# An antibody Fv against an archaeal DUF3850 domain-containing protein

Target sequence: MIIHELKTVNPYFNDIWNRIKNFDVRLNDRDFKVNDYVLLREFDPTTLNKYLFREILCRIYYIFKDSKFLKKNIIIIGIHIIEKVRLK

Starting Fv, numbered sequentially along each chain: VH: EVQLQQSGPELVKPGASVKISCKASGYIIGDYDNNWVKQSPEKSLEWIGEMYEGADYDTYNQNFKAKATLTVDQSSSTAYMQLKSLTSEDSAVYYCARLMRVEKTIIFRSMDVWGTGTTVTVSS VL: DIQMTQSPASLSASVGATVTITCRTSENIDIFHAWYQQRQGKSPQLLVYADTKLADGVPSRFSGSGSGTQYSLKINSLQSEDVARYYCQHNRFRNATFGGGTQLEIK

Computed backbone of the complex, before any changes:
Amino acid sequence: MIIHELKTVNPYFNDIWNRIKNFDVRLNDRDFKVNDYVLLREFDPTTLNKYLFREILCRIYYIFKDSKFLKKNIIIIGIHIIEKVRLK
Amino acid sequence: EVQLQQSGPELVKPGASVKISCKASGYIIGDYDNNWVKQSPEKSLEWIGEMYEGADYDTYNQNFKAKATLTVDQSSSTAYMQLKSLTSEDSAVYYCARLMRVEKTIIFRSMDVWGTGTTVTVSS
Amino acid sequence: DIQMTQSPASLSASVGATVTITCRTSENIDIFHAWYQQRQGKSPQLLVYADTKLADGVPSRFSGSGSGTQYSLKINSLQSEDVARYYCQHNRFRNATFGGGTQLEIK
């Protein structure tokens, strides 16, 4: 089991933070496994190009990567929130 | 070779401030979280705080929020910790350390590289 | 706050023995447990991270085990260079706490 650090932009970060969604759609650019942890770090890719001050630790409970339904190299990871952190 | 080289020992008077440097070599200091740890004369270890890469912010142990200020200067590859209002209770060895990363995107919050240590002695 | 209880506080054993140091936490800290070795006059060095993973360059006679709230560091075939102080640590979420330490000596 490992911890994957993920830059997570709004509105998707805020939707997970508020428990509106419990999954993340992203490029399959690493070896995600069920029971791995993900650290979602709020990120501003435009004005600041910096991490912001919220983080969500999650555990992966499901991986969906069926190419019949997804573009090449895209996965959906189902996540359970373990802890939400405000750094400021 | 990956190293954290700290400034030399400090002998200071009560009420003074001290600034400890921690120079990184063999890696880019801004790519890692920089942490500080206090080791008492009784050998207990206490986490002080971290300077968080990419966000220009710091996170402190509540016990050190009024005592310590952490900064990083990426151009000199050096992390700093300033300790203020020193008392005999602040006499200790202070370490900087970085948090472990594998392939940039896999993190572990264990301290894989430690600095050489800086002894601070506050005179009575 | 997560409490950490490390035991024993001191340990004396013969060269070639097997020794075990234990660490108990008040809360589940899976994946956030580590062990460090500090030889006298030296900085701490990472031995075990993510509960059970051996750090690079650490001899295979060292092993970490445990999960949840119970963790152990085992040293097989104890050698004289293993004389050091050992610390467990949790490092969950921007909050690191060290155990009280264990001083290992050769008798």

All structures here are computer models, and every binding effect is predicted from them rather than measured.

## CDR-H3 and its neighbours

Problem: What do heavy-chain R101E and light-chain F93Q do to the starting design, our reference?

Solution: Computed binding goes down sharply. In the reference, heavy-chain Arg101 forms a salt bridge with target Glu5, and light-chain Phe93 rests against target Glu83. The candidate cannot be placed reliably, but reversing the charge beside Glu5 plausibly turns attraction into repulsion.

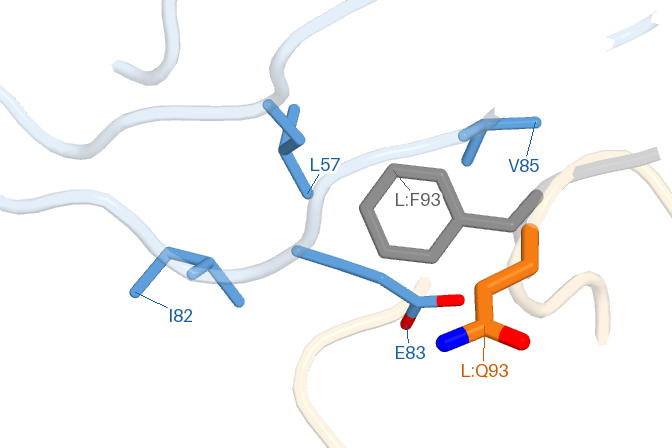
Light-chain F93Q near target Leu57, Glu83 and Val85, with the old side chain gray, the new one orange and the target blue. The close-ups each come from a single predicted structure, whose polar contacts are dashed; only those that persist from model to model count as bonds in the text.

Problem: How about heavy-chain T59N and I107P?

Solution: The candidate is predicted to bind far more weakly, with no dependable pose. Heavy-chain Thr59 only grazes target Leu87, but Ile107 packs against target Ile3, Glu5 and Leu39 and shares a backbone hydrogen bond with Ile3. Proline lacks a backbone NH and may disrupt that pairing.

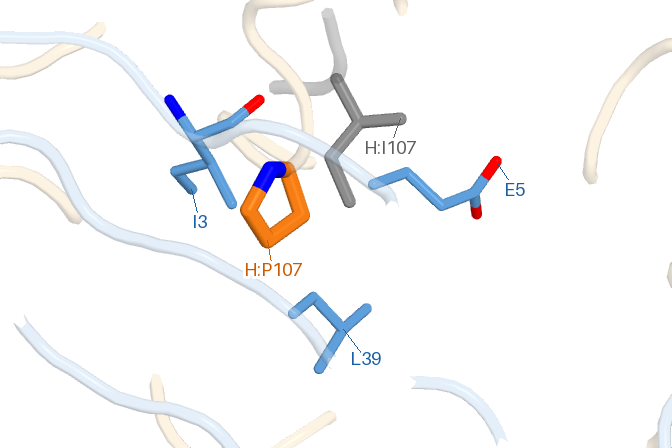
Heavy-chain I107P beside target Ile3, Glu5 and Leu39.

Problem: What follows from heavy-chain Y52F and F108Y with light-chain D30M?

Solution: These mutations are predicted to impair binding. Heavy-chain Tyr52 hydrogen-bonds to target Glu55, which phenylalanine's ring cannot do. Heavy-chain Phe108 contacts target Ile2, and light-chain Asp30 brushes target Tyr37. With the new pose uncertain, the missing hydroxyl is only one suspect.

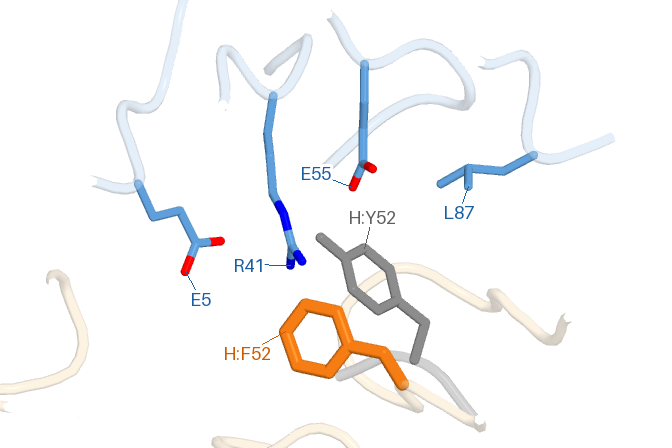
Heavy-chain Y52F near target Arg41, Glu55 and Leu87.

Problem: How does CDR-H3 respond to heavy-chain T105E and I106F?

Solution: Computed binding goes down steeply, and no clear pose emerges. Heavy-chain Thr105 pairs its backbone with target Glu5 and touches target Arg30, while Ile106 lies against target Ile2. Added charge near Glu5 or added bulk could disturb this close fit.

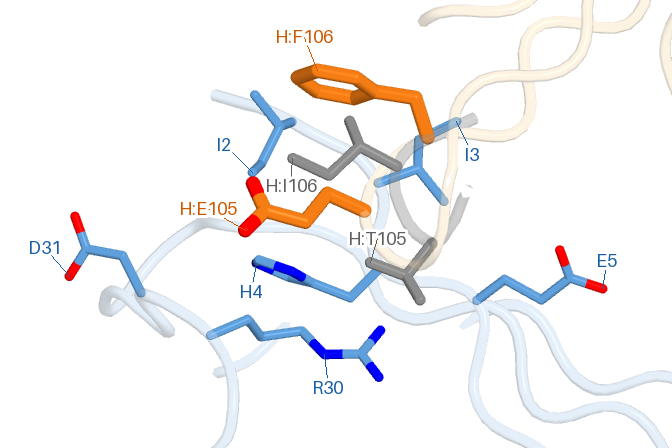
Heavy-chain T105E and I106F near target Ile2, Glu5 and Arg30.

## CDR-H2 and the surrounding loops

Problem: What happens with heavy-chain G54H and A55W in CDR-H2?

Solution: The pair is predicted to bind more weakly. Both original residues skim the target around Tyr51. Two large rings might crowd the loop, though the candidate's placement is too uncertain to tell.

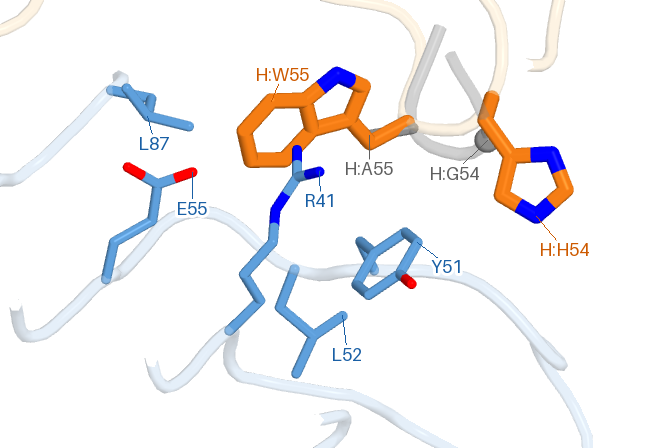
Heavy-chain G54H and A55W near target Arg41, Tyr51 and Leu52.

Problem: What about heavy-chain T59N and K104S with light-chain K53V?

Solution: They are predicted to impair binding severely, leaving no reliable pose. Heavy-chain Thr59 and Lys104 graze target Leu87 and Glu5 respectively, and light-chain Lys53 grazes target Met1 and Ile2. Such faint contacts do not explain the loss.

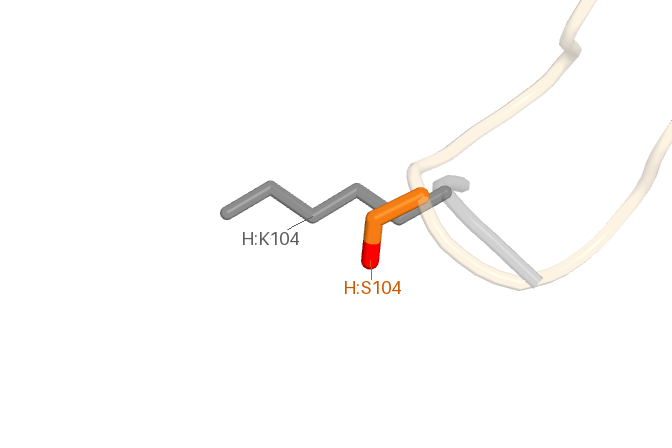
Heavy-chain K104S, with no target residue near enough to draw.

Problem: Which way do heavy-chain D56L and D58T move binding?

Solution: Computed binding goes up, and this candidate becomes the reference. Heavy-chain Asp56 hardly reached target Lys50 and Lys88. Leucine now nestles against target Leu48, Lys50 and Phe53, with a backbone hydrogen bond to Tyr51, and heavy-chain Glu53 gains a hydrogen bond to Lys50. A hydrophobic side chain probably suits this largely nonpolar patch. Heavy-chain position 58 makes no lasting contact either way, though it could contribute indirectly.

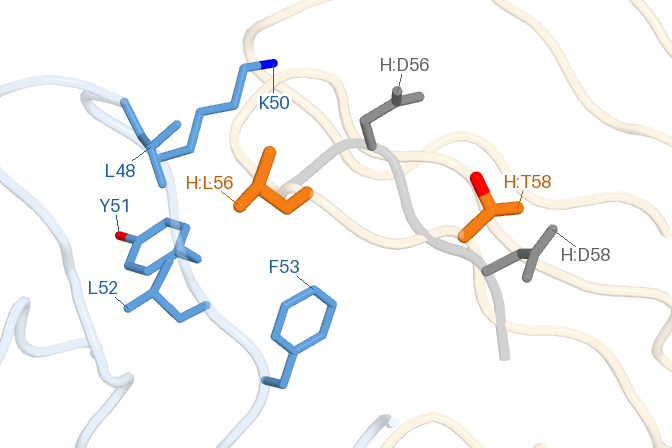
Heavy-chain D56L and D58T near target Leu48, Lys50, Tyr51 and Phe53.

Problem: What comes of heavy-chain L56D with F108W?

Solution: This candidate is predicted to bind much more weakly. Restored heavy-chain Asp56 only brushes target Lys50, and the loop's backbone bonds to target Tyr51 vanish. Heavy-chain Trp108 adds target Ile3 to its Ile2 contact, but any benefit seems outweighed.

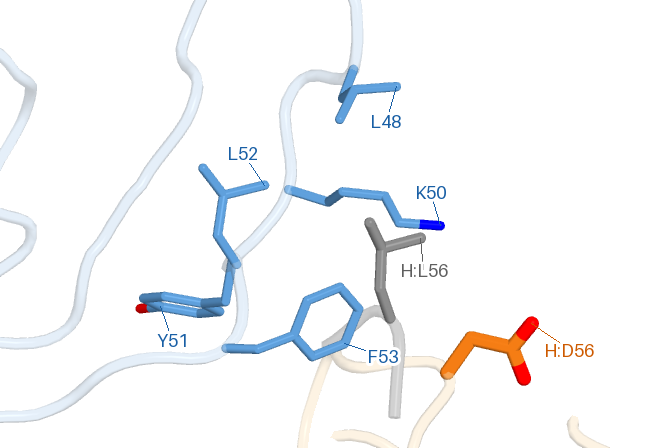
Heavy-chain L56D near target Leu48, Lys50, Tyr51 and Phe53.

Problem: And heavy-chain G54E with L56G?

Solution: Computed binding goes down. Heavy-chain Gly56, lacking a side chain, retains only a faint touch on target Phe53. Heavy-chain Glu54 leans on target Tyr51, but both positions lose their backbone bonds to it, probably loosening the loop's grip.

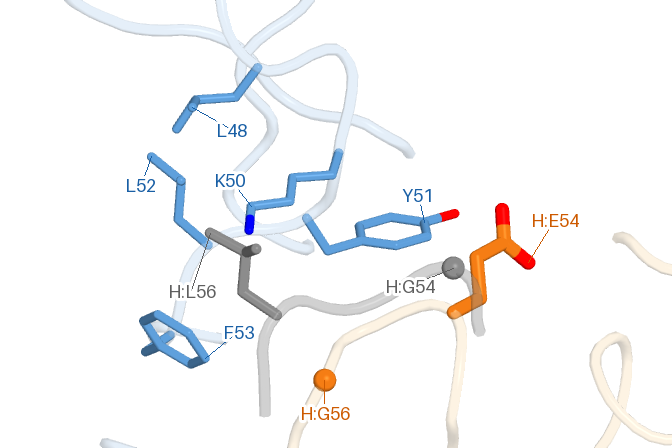
Heavy-chain G54E and L56G near target Lys50, Tyr51 and Phe53.

## Across the heavy- and light-chain loops

Problem: What is the effect of heavy-chain I107V and light-chain F32L?

Solution: Together they are predicted to impair binding greatly. Heavy-chain Ile107 and light-chain Phe32 both cover target Ile3, also reaching target Leu39 and Leu57 respectively. The new pose is unresolved, but smaller side chains may leave this hydrophobic patch underfilled.

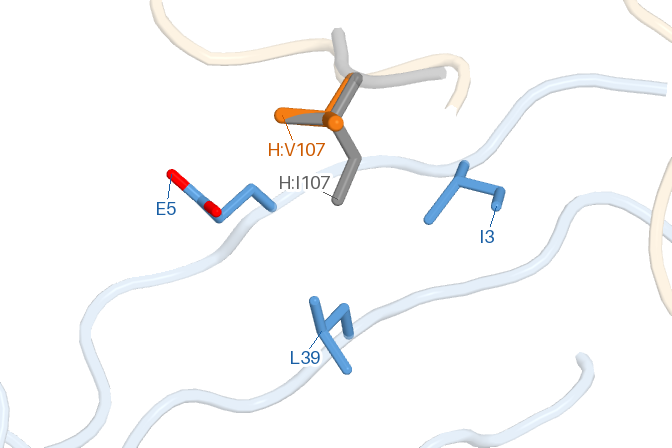
Heavy-chain I107V beside target Ile3, Glu5 and Leu39.

Problem: How do heavy-chain A55T and L56M fare?

Solution: The candidate is predicted to bind more weakly. Heavy-chain Thr55 gains packing against target Tyr51 and Phe53, but Met56 keeps none of leucine's contacts, and the backbone bonds to Tyr51 disappear. Hydrophobicity alone seems insufficient at position 56, although threonine may itself shift the loop.

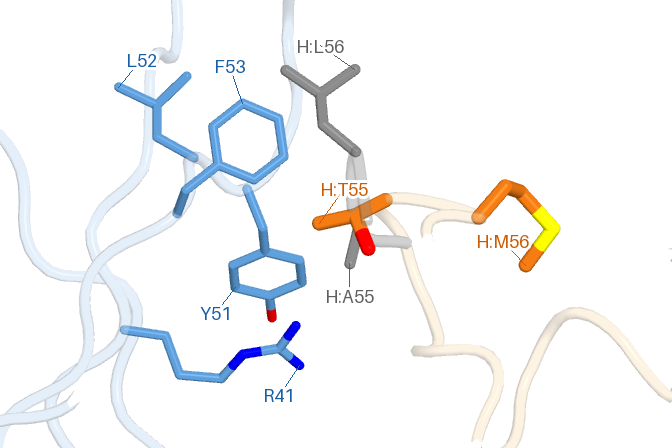
Heavy-chain A55T and L56M near target Tyr51, Leu52 and Phe53.

Problem: What do heavy-chain R109G and light-chain R92Y bring?

Solution: Computed binding goes down markedly, with no settled pose. Heavy-chain Arg109 forms a salt bridge with target Glu55, and light-chain Arg92 forms one with target Glu83. Neither replacement is charged, so this acidic surface presumably loses both partners.

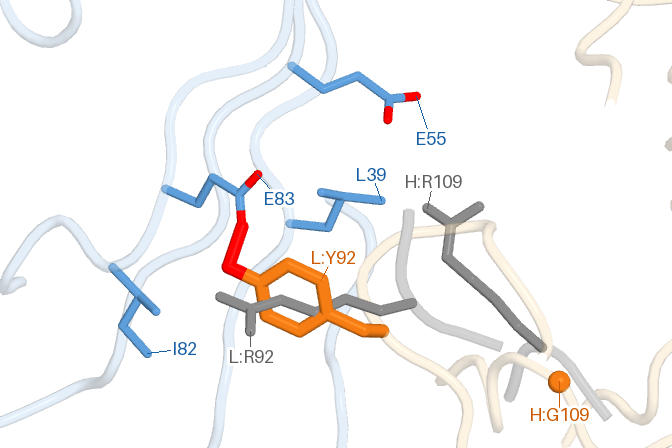
Heavy-chain R109G and light-chain R92Y near target Glu55 and Glu83.

Problem: What about heavy-chain Y52S and G54T with light-chain R94T?

Solution: The trio is predicted to bind far more weakly and cannot be positioned with certainty. Heavy-chain Tyr52 packs against target Tyr51, to which Gly54 bonds through its backbone. Light-chain Arg94 pairs with target Glu55 and contacts Leu87. Losing its charge and reach may hurt, but so may either heavy-chain mutation.

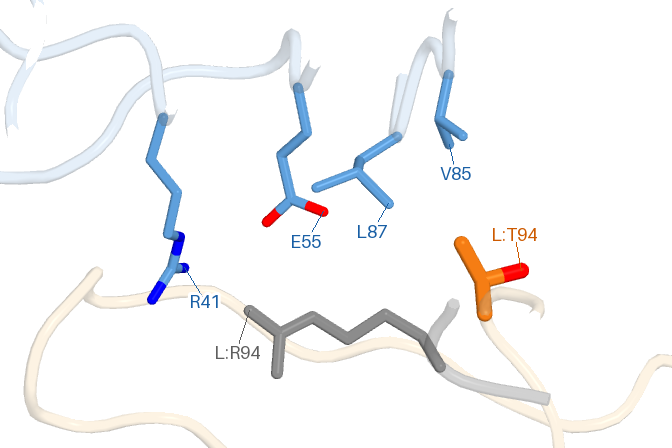
Light-chain R94T near target Arg41, Glu55 and Leu87.

Problem: How does binding respond to heavy-chain Y52R and T105G with light-chain F93L?

Solution: They are predicted to improve binding, and all three enter the reference. Heavy-chain Arg52 trades packing on target Tyr51 for a salt bridge with Glu55 and contact with Leu87. Light-chain Leu93 moves from target Glu83 to hydrophobic Leu39 and Val85. Heavy-chain Gly105 gives up packing on target Arg30 but keeps its backbone bond to Glu5.

Nearby, heavy-chain Glu53 gains a salt bridge with target Arg41, while heavy-chain Leu56 slips off target Leu48. Better matching of both charged and nonpolar surfaces may explain the gain, but no mutation can be credited alone.

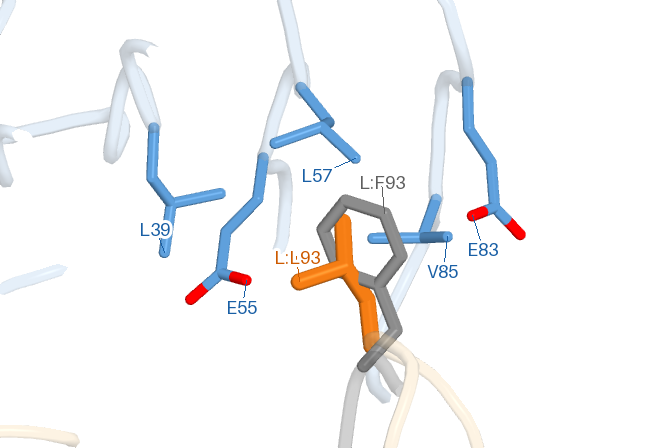
Light-chain F93L near target Leu39, Leu57, Glu83 and Val85.

## CDR-H2, CDR-H3 and CDR-L3

Problem: What results from heavy-chain T58I and G105I?

Solution: Computed binding goes down a long way, and the pose is indeterminate. Heavy-chain Thr58 scarcely meets target Leu87, whereas Gly105 pairs with the backbone of target Glu5. Position 105 has accommodated threonine, so isoleucine's greater bulk is a likelier problem than its branching.

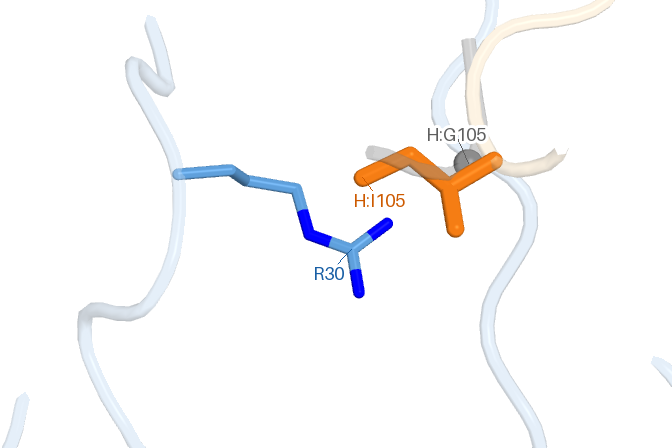
Heavy-chain G105I near target Arg30.

Problem: Where do heavy-chain L56W and light-chain L93Q lead?

Solution: The pair is predicted to impair binding. Heavy-chain Trp56 exchanges target Lys50 for Phe53. Polar light-chain Gln93 abandons target Leu39 and Val85 and merely grazes Glu83, while light-chain Arg94 loses the salt bridge it now makes with Glu83. Position 93 appears to prefer a nonpolar side chain.

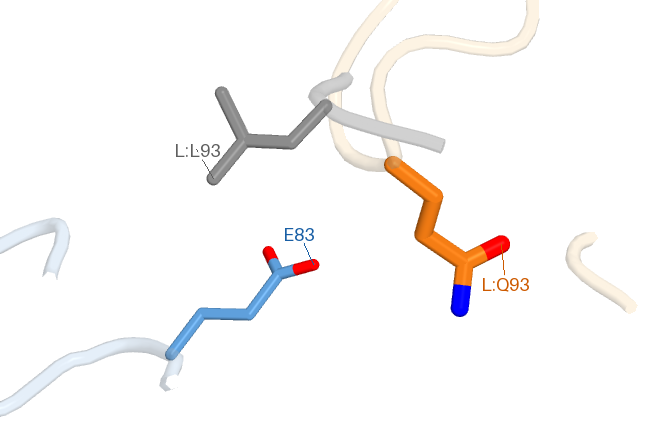
Light-chain L93Q near target Glu83.

Problem: What happens with heavy-chain G54W and light-chain R94N?

Solution: This candidate is predicted to bind much more weakly. Light-chain Asn94 still touches target Val85 but cannot replace arginine's salt bridge with Glu83, a likely cost. Heavy-chain Trp54 finds no stable contact where glycine brushed target Tyr51, and heavy-chain Arg52 leaves target Leu87.

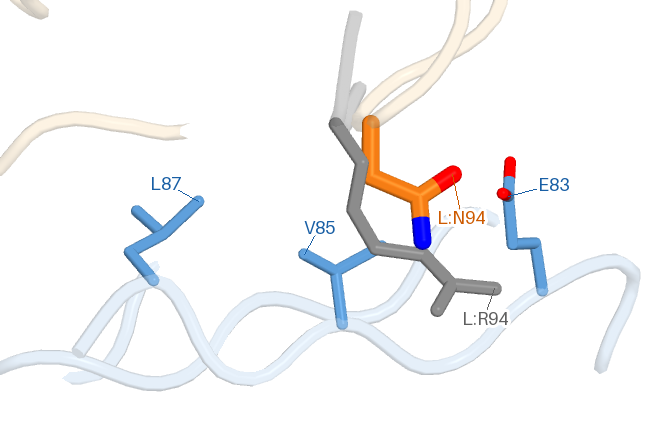
Light-chain R94N near target Glu83, Val85 and Leu87.

Problem: What do heavy-chain G54D and Y57R do?

Solution: Computed binding goes up, and both mutations are kept. Heavy-chain Arg57 preserves tyrosine's packing against target Phe53 and Leu87 and adds a hydrogen bond to the backbone of Tyr51. Arginine's long nonpolar stem and hydrogen-bonding tip plausibly suit both jobs. Heavy-chain Asp54 holds no steady contact, so its share is unclear. Elsewhere, light-chain Phe32 gains packing against target Tyr37.

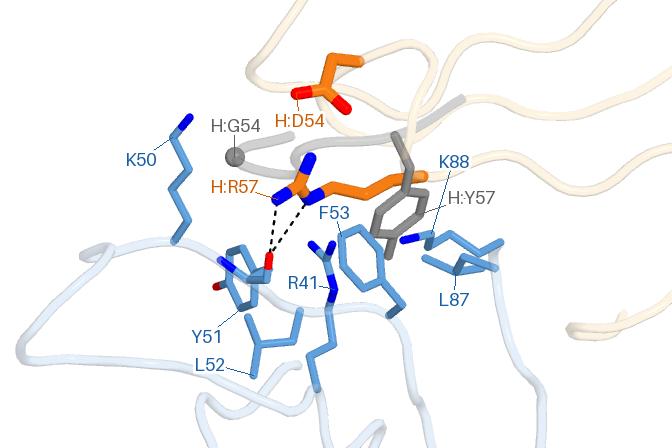
Heavy-chain G54D and Y57R near target Tyr51, Phe53 and Leu87.

## The complete interface

The best design carries heavy-chain Y52R, G54D, D56L, Y57R, D58T and T105G with light-chain F93L. It is predicted to bind far more tightly than the starting Fv, in a confidently modelled pose.

Its sequence is: VH: EVQLQQSGPELVKPGASVKISCKASGYIIGDYDNNWVKQSPEKSLEWIGEMREDALRTTYNQNFKAKATLTVDQSSSTAYMQLKSLTSEDSAVYYCARLMRVEKGIIFRSMDVWGTGTTVTVSS VL: DIQMTQSPASLSASVGATVTITCRTSENIDIFHAWYQQRQGKSPQLLVYADTKLADGVPSRFSGSGSGTQYSLKINSLQSEDVARYYCQHNRLRNATFGGGTQLEIK

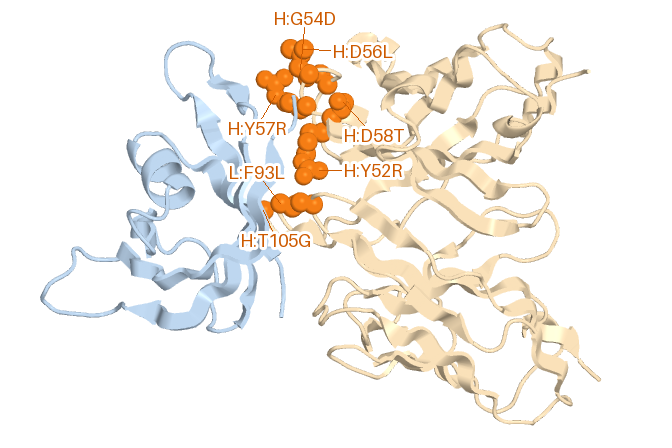
The final complex, with the target pale blue, the binder pale orange and side chains that differ from the start as orange spheres.

## What this target wants

The predictions favor a CDR-H3 that pairs with the target's first strand, through backbone bonds from heavy-chain Gly105 to target Glu5 and from heavy-chain Ile107 to target Ile3. Position 105 seems best kept small, and 107 as isoleucine. Hydrophobic side chains surround this pairing: heavy-chain Ile106 and Phe108 and light-chain Ile31 cover target Ile2, while light-chain Phe32 and Leu93 between them cover target Ile3, Tyr37, Leu39, Leu57 and Val85.

They also favor complementary charges, with heavy-chain Arg101 at target Glu5, heavy-chain Arg52 at target Glu55 and heavy-chain Glu53 at target Arg41. Light-chain Arg94 lies along target Glu83, Lys84 and Val85, and heavy-chain Arg57 combines packing and hydrogen bonding around target Tyr51, Phe53 and Leu87. Leucine is the favored residue at heavy-chain 56, though it is not among the final design's main contacts.

The predictions argue against removing arginines that face target glutamates, shrinking the side chains over target Ile3, putting proline or extra bulk into the CDR-H3 pairing, and placing glutamine at light-chain 93. Because every candidate combines mutations, each single-position preference remains an inference.